Design review of a minibinder against a family 2 glycosyl transferase

The target is a family 2 glycosyl transferase, or possibly one domain of it. Its site combines a largely hydrophobic helical surface, a polar loop, an arginine cluster and a tryptophan-bearing loop near the C-terminus.

Target sequence: MPQDPLGTRRPRVPLTFIIPAYNEEAIVAANVDRLRCYLKDREITTYEMLLVSNGSTDRTVEIARASAAGRVDLTVIELPRRGVGRAFKAGMARAHYDRVVCLDLDLTIDLDFITAAAEGLDTADIVIGSKQTGGQQRSWIRRLASAAFIVCTRRLLHLTFTDYSIGAKAFRTASIRPYLPHLADQSAYILQLIAWGHRDGVAIAEIPVWCDDRRKSRFNLIHEGFYRFGSLFVLWLQERLCWRRGIDGR

Starting binder, 91 residues: MSKEERKALILFTFLADYREELVELGFSTYMDFIRMLELGAKLGKVKSADEAVEAYREFLEEKGVKDEKLLENFAEDMREFYEEVERRENR

Modelled complex:
């Protein structure tokens, strides 16, 4: 069919979704359908979903394959061992489109992140969602801890971003491909990408996301600080040791 | 820095990457962080992947982890990482 020869409309670009899943049998069918409905409502018609089961022991894979049956929009990748970074790397190896959106299967974020991130990838190579830019009231102690984290990221890693929420993110595959063999298998991979990309001049954007976090945080402020600063310490230590995985061994 | 100390620090980065998984298993106290540091130091002294795996399994079992499939998966991850470290650091 002929296209509008004076084209004033921007065509929608294809998207790859990478969706890690670990023991989510209760929600996988419903949330795949919810994402399909969102994409249809937004007229996003050229896409692929890569659901990566990273070590599920329940019926997650069985149900996911049933959701994929008769459809070409969903591929189920089954990994034997748990690891969100391992799932990311496996999804990236199978991704057919340059623009990749990573989403948690629980879909607790506002799905309008998808359209905002796709647009953000016009000018950035990495788009990260910030859960705490939505204006939620926070305790004075949490604000102090956030400020200390920002100061530490600036001093230790020369990073300027205010929040490193890892719940929602998007990438240009070509821009991050050199880092993929070296990424951690667990959650540190995203801070590695941000820090290494920033140092190398990769364009990184941060956009606000609203999150429906109905589960109570079980961590007190001190434990939360240790887990946030642990990734910074890991990165700092790896840079001091000049050591990255996947070099000379794979 | 000694080769043993360097190896211990590298192996600690592996343990720290697993912090969320360890929290789900109940490793959520300051004493658990101290135990992670002690494991890293012990891993710097072991001489084989089998010894590293045994030390890691003991660490998990001391906290009460009993799921054998989970223990085997963590052991395989440790073996792979330890073997990479040994290959590169003992040349």
């Amino acid at each position: 069919m002929p296209q509008d020869p004076l084209g004033t409309r921007r065509p929608r670009v294809p998207l790859t979704f990478i969706i890690p899943a670990y023991n989510e049998e209760a929600i996988v069918a419903a949330n795949v359908d919810r994402l399909r409905c969102y994409l249809k409502d937004r007229e996003i018609t050229t896409y692929e979903m890569l659901l990566v089961s990273n070590g599920s022991t329940d019926r997650t894979v069985e149900i996911a394959r049933a959701s994929a049956a008769g459809r070409v929009d969903l591929t189920v990748i089954e990994l034997p061992r748990r690891g969100v970074g391992r799932a990311f790397k496996a999804g990236m190896a199978r991704a057919h489109y340059d623009r990749v959106v990573c989403l948690d299967l629980d879909l607790t974020i506002d799905l309008d992140f998808i359209t905002a991130a796709a647009e953000g990838l016009d000018t950035a190579d990495i788009v990260i969602g910030s859960k705490q830019t939505g204006g939620q009231q926070r305790s004075w102690i949490r604000r102090l801890a956030s400020a200390a984290f920002i100061v530490c990221t600036r001093r230790l890693l020369h990073l300027t971003f205010t929040d490193y929420s890892i719940g929602a993110k998007a990438f240009r595959t070509a821009s991050i491909r050199p880092y993929l063999p070296h990424l951690a298998d667990q959650s540190a991979y995203i801070l590695q990408l941000i820090a290494w990309g920033h140092r190398d001049g990769v364009a990184i954007a941060e956009i606000p996301v609203w999150c429906d976090d109905r589960r109570k945080s079980r961590f007190n402020l001190i434990h939360e600080g240790f887990y946030r600063f642990g990734s910074l310490f890991v990165l700092w230590l790896q840079e001091r040791l000049c050591w990255r995985r996947g070099i000379d061994g794979r | 820095m000694s080769k043993e100390e360097r190896k211990a620090l590298i192996l600690f980065t592996f343990l720290a990457d697993y912090r969320e998984e360890l929290v789900e298993l109940g490793f959520s106290t300051y004493m658990d962080f101290i135990r992670m540091l002690e494991l890293g130091a012990k891993l710097g002294k072991v001489k084989s992947a089998d010894e590293a795996v045994e030390a890691y399994r003991e660490f998990l079992e001391e906290k009460g982890v009993k799921d054998e499939k989970l223990l085997e998966n963590f052991a395989e991850d440790m073996r792979e990482f330890y073997e990479e470290v040994e290959r590169r650091e003992n040349r």

At the start, binder helix 1 runs across target L241, L237, V234 and Q186, while helix 2 begins beside target F226. Helix 4 spans target R81 and W243. All structures and outcomes are computed, not measured, with each ranking reflecting how a structure prediction model rates that variant's interface. Each step makes substitutions in the best binder so far, called the incumbent.

Step 1. T13Y+D17M+E84V ranks far worse than the starting design. In the incumbent, binder T13 rests against target V234, L237 and Q238, binder D17 hydrogen-bonds to the target backbone from Q186 to A188, and binder E84 bonds to the backbone of target G246. The variant cannot be placed reliably, so its contacts are unknown. Crowding by tyrosine and loss of the carboxylates are both plausible causes.

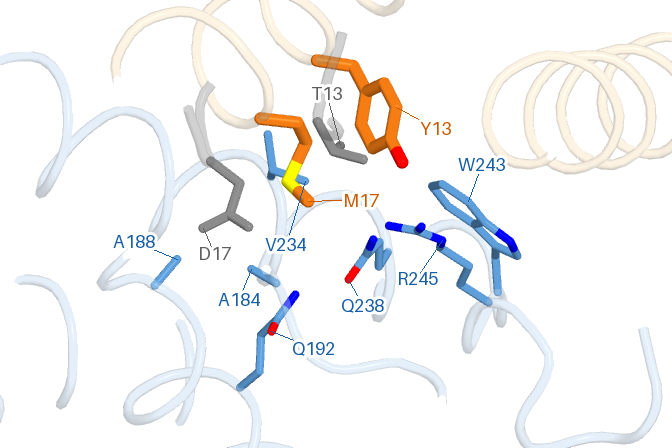
D17M and T13Y, with old side chains in gray and new ones in orange, near target residues in blue, including A188, V234 and Q238. In every panel, a dashed line is a polar contact in that particular model; a bond that most other predictions lack is treated as absent in the text.

Step 2. E24D+Y30P+N73A ranks worse. Binder D24 keeps the salt bridge to target R82, but P30 touches only target I222, where tyrosine also reached F226. Binder A73 nearly loses target R81, and the backbone bond from binder F27 to target Y227 disappears. The thinner contact in this pose may explain the drop, though no substitution is isolated.

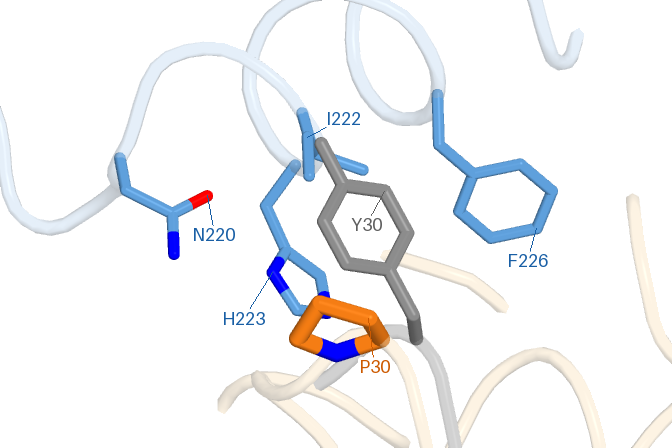
Y30P beside target I222, H223 and F226.

Step 3. E24D+M78L leaves the ranking about level and is not kept. The shorter acid at binder position 24 still pairs with target R82, and position 78 has no consistent target contact as either residue. Either acid appears to serve beside this arginine.

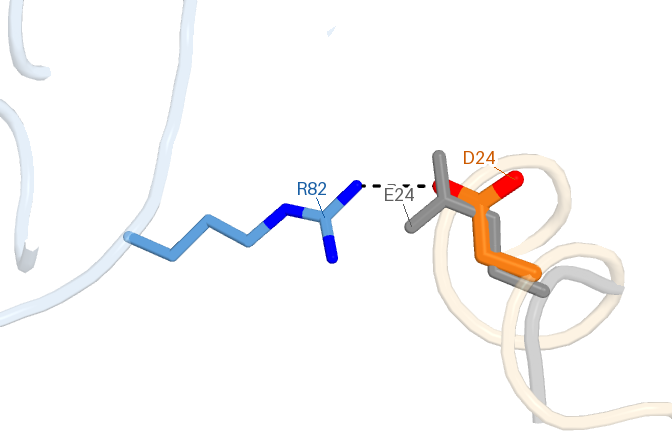
E24D beside target R82.

Step 4. With E84Q+V85M, the design ranks far worse. Binder Q84 retains contact with target R245 and the G246 backbone but leaves W243, which binder M85 touches as valine did. A disturbed fit around the tryptophan, or lost negative charge near the loop's arginines, may matter, but the modest contact changes do not explain so large a fall.

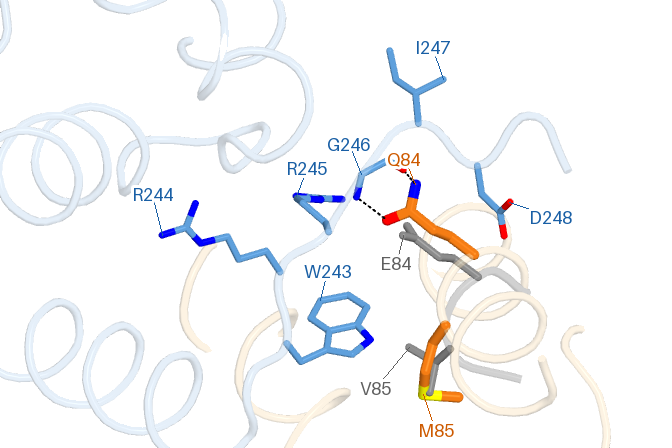
E84Q+V85M against the target loop from W243 to D248.

Step 5. L9K+T29S+Y30F also ranks far worse. Binder L9 lies against target L237 and L241, whereas lysine keeps only L237. Binder F30 holds target F226 but loses I222, and binder position 29 only grazes target H223 either way. A charge on a leucine patch is a likely cost, although the other substitutions may contribute.

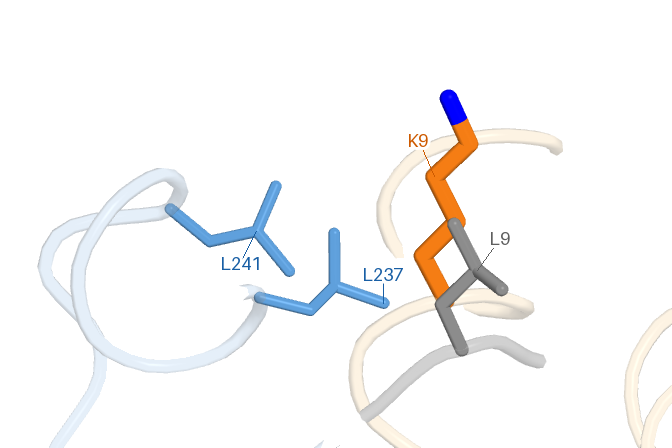
L9K beside target L237 and L241.

Step 6. D17Q+Y18N ranks worse than the incumbent. Binder Q17 gives up the bonds to the target's Q186 to A188 backbone, instead touching target A184 and V234 and bonding to Q238. Binder N18 loses tyrosine's hydrogen bond to target Q186. The new contacts seemingly fail to replace the original hold on this loop.

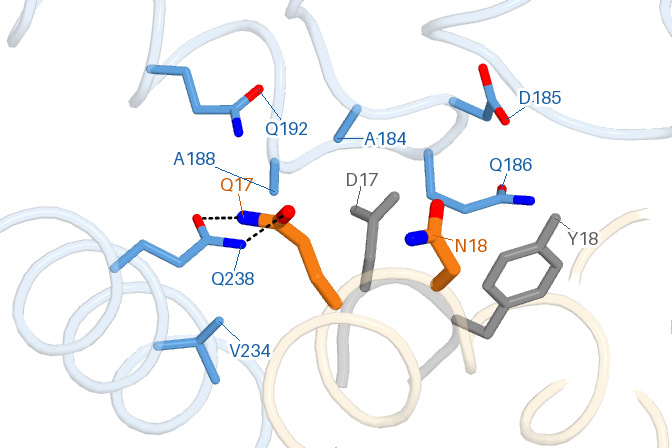
D17Q+Y18N among target A184, D185, Q186, V234 and Q238.

Step 7. E24V+R87K comes out far worse. Valine cannot form the salt bridge from binder position 24 to target R82, and binder K87 loses the arginine's faint contact with target R250. The missing salt bridge is the likelier cause, since it is the more substantial interaction.

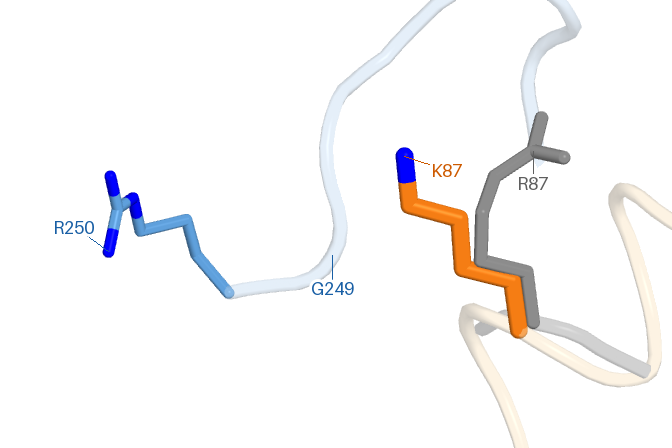
R87K near target G249 and R250.

Step 8. F27Y+S28A+M78L ranks better and becomes the incumbent. Binder F27 and S28 make backbone hydrogen bonds to target Y227 and H223, yet none of the new residues contacts the target consistently. Elsewhere, binder F12 gains target L237 and binder Y18 bonds to target R86 and D185, while binder D17 loses some backbone bonds. The altered loop may let the binder settle differently, but credit belongs to the set.

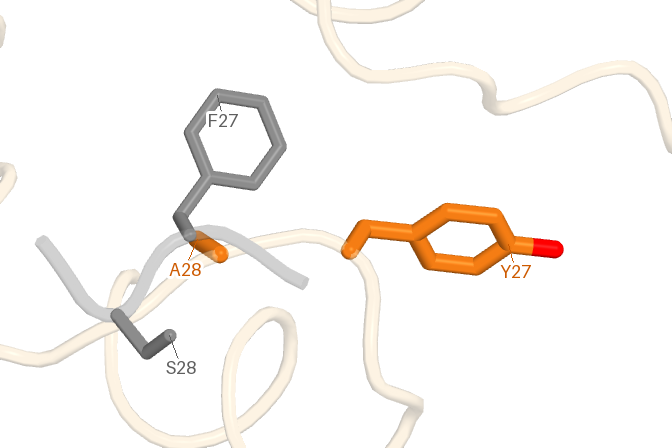
S28A and F27Y, with the old binder overlaid on the new pose and no target residue near enough to draw.

Step 9. N73D+R87K ranks about the same as the new incumbent, which stays. Binder D73 still lies against target R81, without the earlier backbone bond. Binder K87 loses a salt bridge to target D248 but also leaves the like charge of target R250, and binder E21 gains a bridge to target R86. These changes may cancel, and the result points further toward E24V as the problem in step 7.

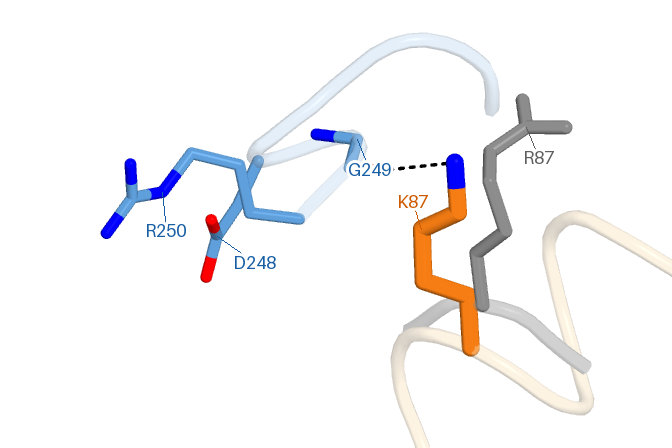
R87K near target D248, G249 and R250.

Step 10. E24D+Y30P ranks better, and both substitutions carry forward. Binder D24 preserves the bridge to target R82. Binder P30 keeps tyrosine's contacts with target H223, F226 and Y227 and adds F219, while binder F33 and I34 reach target F226. Proline is compact and often suits a helix start, so it may let helix 2 sit closer. The same pair ranks worse in step 2, where N73A is present and the step 8 substitutions are absent.

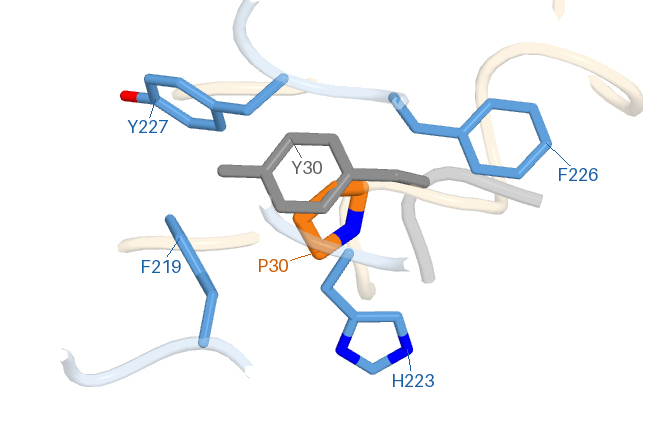
Y30P among target F219, H223, F226 and Y227.

Step 11. The ranking hardly moves with N73A+F74M, and the incumbent stands. Binder A73 touches target R81 as asparagine does, and binder position 74 stays at the fringe of that arginine. Neither original side chain seems essential.

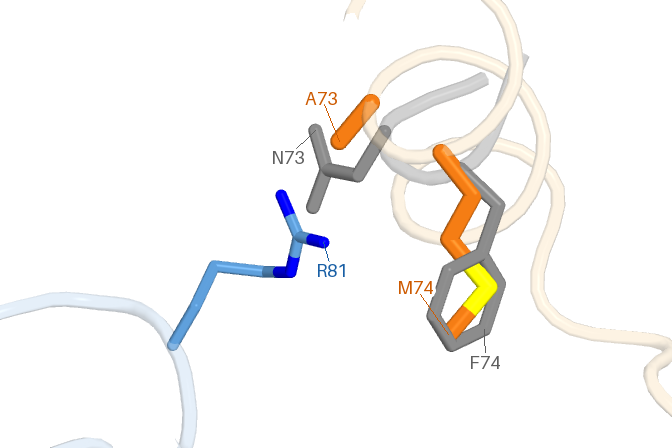
N73A+F74M beside target R81.

Step 12. D17S+Y18F ranks worse. Binder S17 only brushes target Q186, which aspartate rests against, and binder F18 lacks tyrosine's hydroxyl and loses the hydrogen bond and packing with target D185. As in step 6, the original pair appears to suit this polar loop, though their separate contributions are unknown.

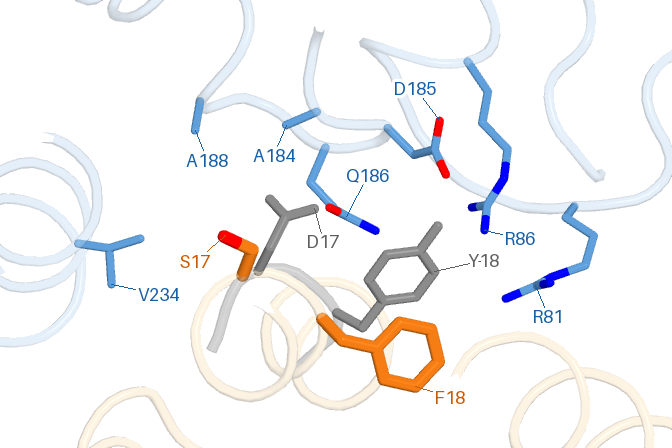
Y18F and D17S near target R81, D185, Q186 and V234.

Step 13. D24W+D77V likewise ranks worse. Binder W24 still lies against target R82 and binder V77 against target R81, but the salt bridges to target R81, R82 and R86 from these positions are gone. Binder E21 also loses its bridge to target R86. Nonpolar contact seems a poor replacement for charge pairing here.

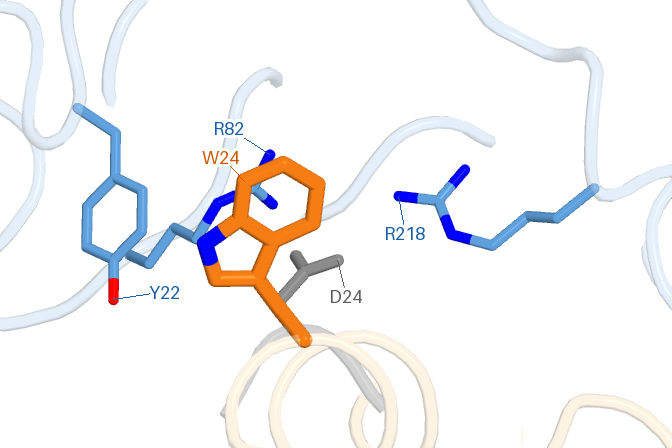
D24W near target Y22, R82 and R218.

Step 14. A16L+P30D ranks far worse. Binder L16 reaches target F233 and V234, where alanine only grazes V234, but binder F12 and T13 lose that valine. Binder D30 bonds to target H223 and keeps F226, while losing F219 and Y227. Leucine may displace its neighbors, and a carboxylate probably fits poorly among aromatic rings.

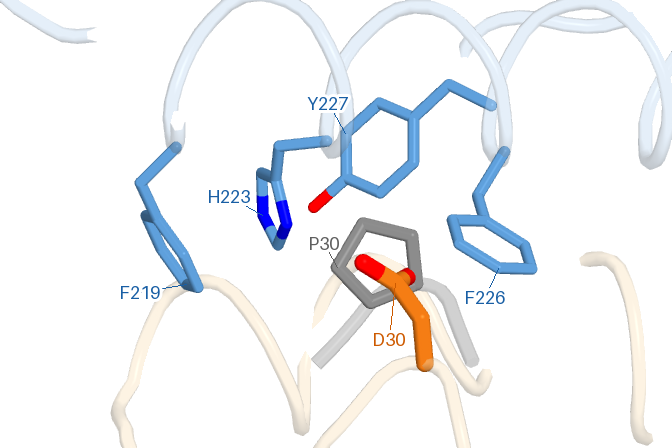
P30D among target F219, H223, F226 and Y227.

Step 15. L11I+N73A makes little difference to the ranking and is not adopted. Binder position 11 has no lasting target contact before or after, and A73 retains only a slight touch on target R81. With step 11, this suggests that the reversal between steps 2 and 10 owes more to the step 8 background than to omitting N73A.

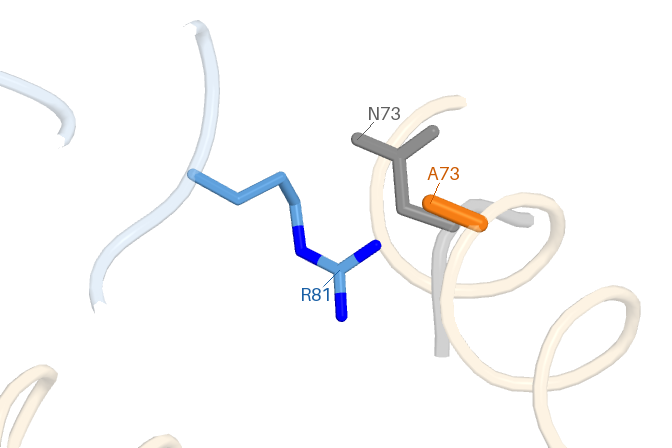
N73A beside target R81.

The best design is the incumbent from step 10, carrying E24D+F27Y+S28A+Y30P+M78L. It ranks far better than the start, and its interface is predicted with confidence.

Final sequence: MSKEERKALILFTFLADYREELVDLGYATPMDFIRMLELGAKLGKVKSADEAVEAYREFLEEKGVKDEKLLENFAEDLREFYEEVERRENR

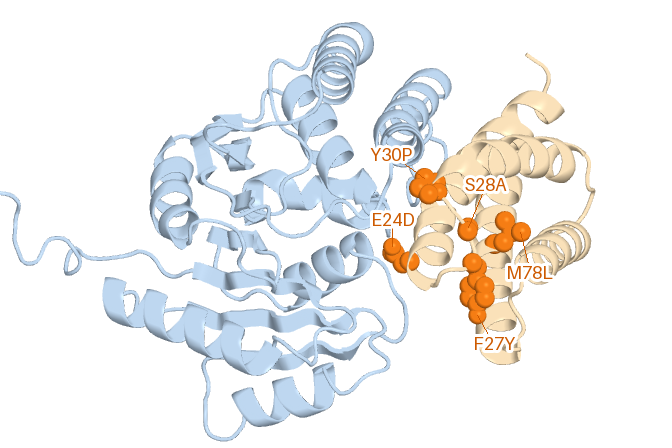
The final complex, with the target in pale blue, the binder in pale orange and side chains that differ from the start as orange spheres.

The predictions favor acids facing the target's arginines: aspartate or glutamate at binder position 24 for target R82, and binder E21 and D77 for target R81 and R86. At target D185 and Q186, they favor keeping binder D17 and Y18 together. On the target's F219, H223, F226 and Y227 patch, they favor proline at binder position 30 when Y27, A28 and L78 accompany it, with hydrophobic M31, F33 and I34 alongside. Binder L9, F12 and T13 cover the target's hydrophobic helix, while binder F81, E84, V85 and R88 surround target W243.

The predictions disfavor variants that put charge at binder positions 9 or 30, make 24 or 77 nonpolar, enlarge 13 or 16, or replace the 17 and 18 or 84 and 85 pairs. Because every step combines substitutions, these warnings are firmer for the combinations than for any single residue.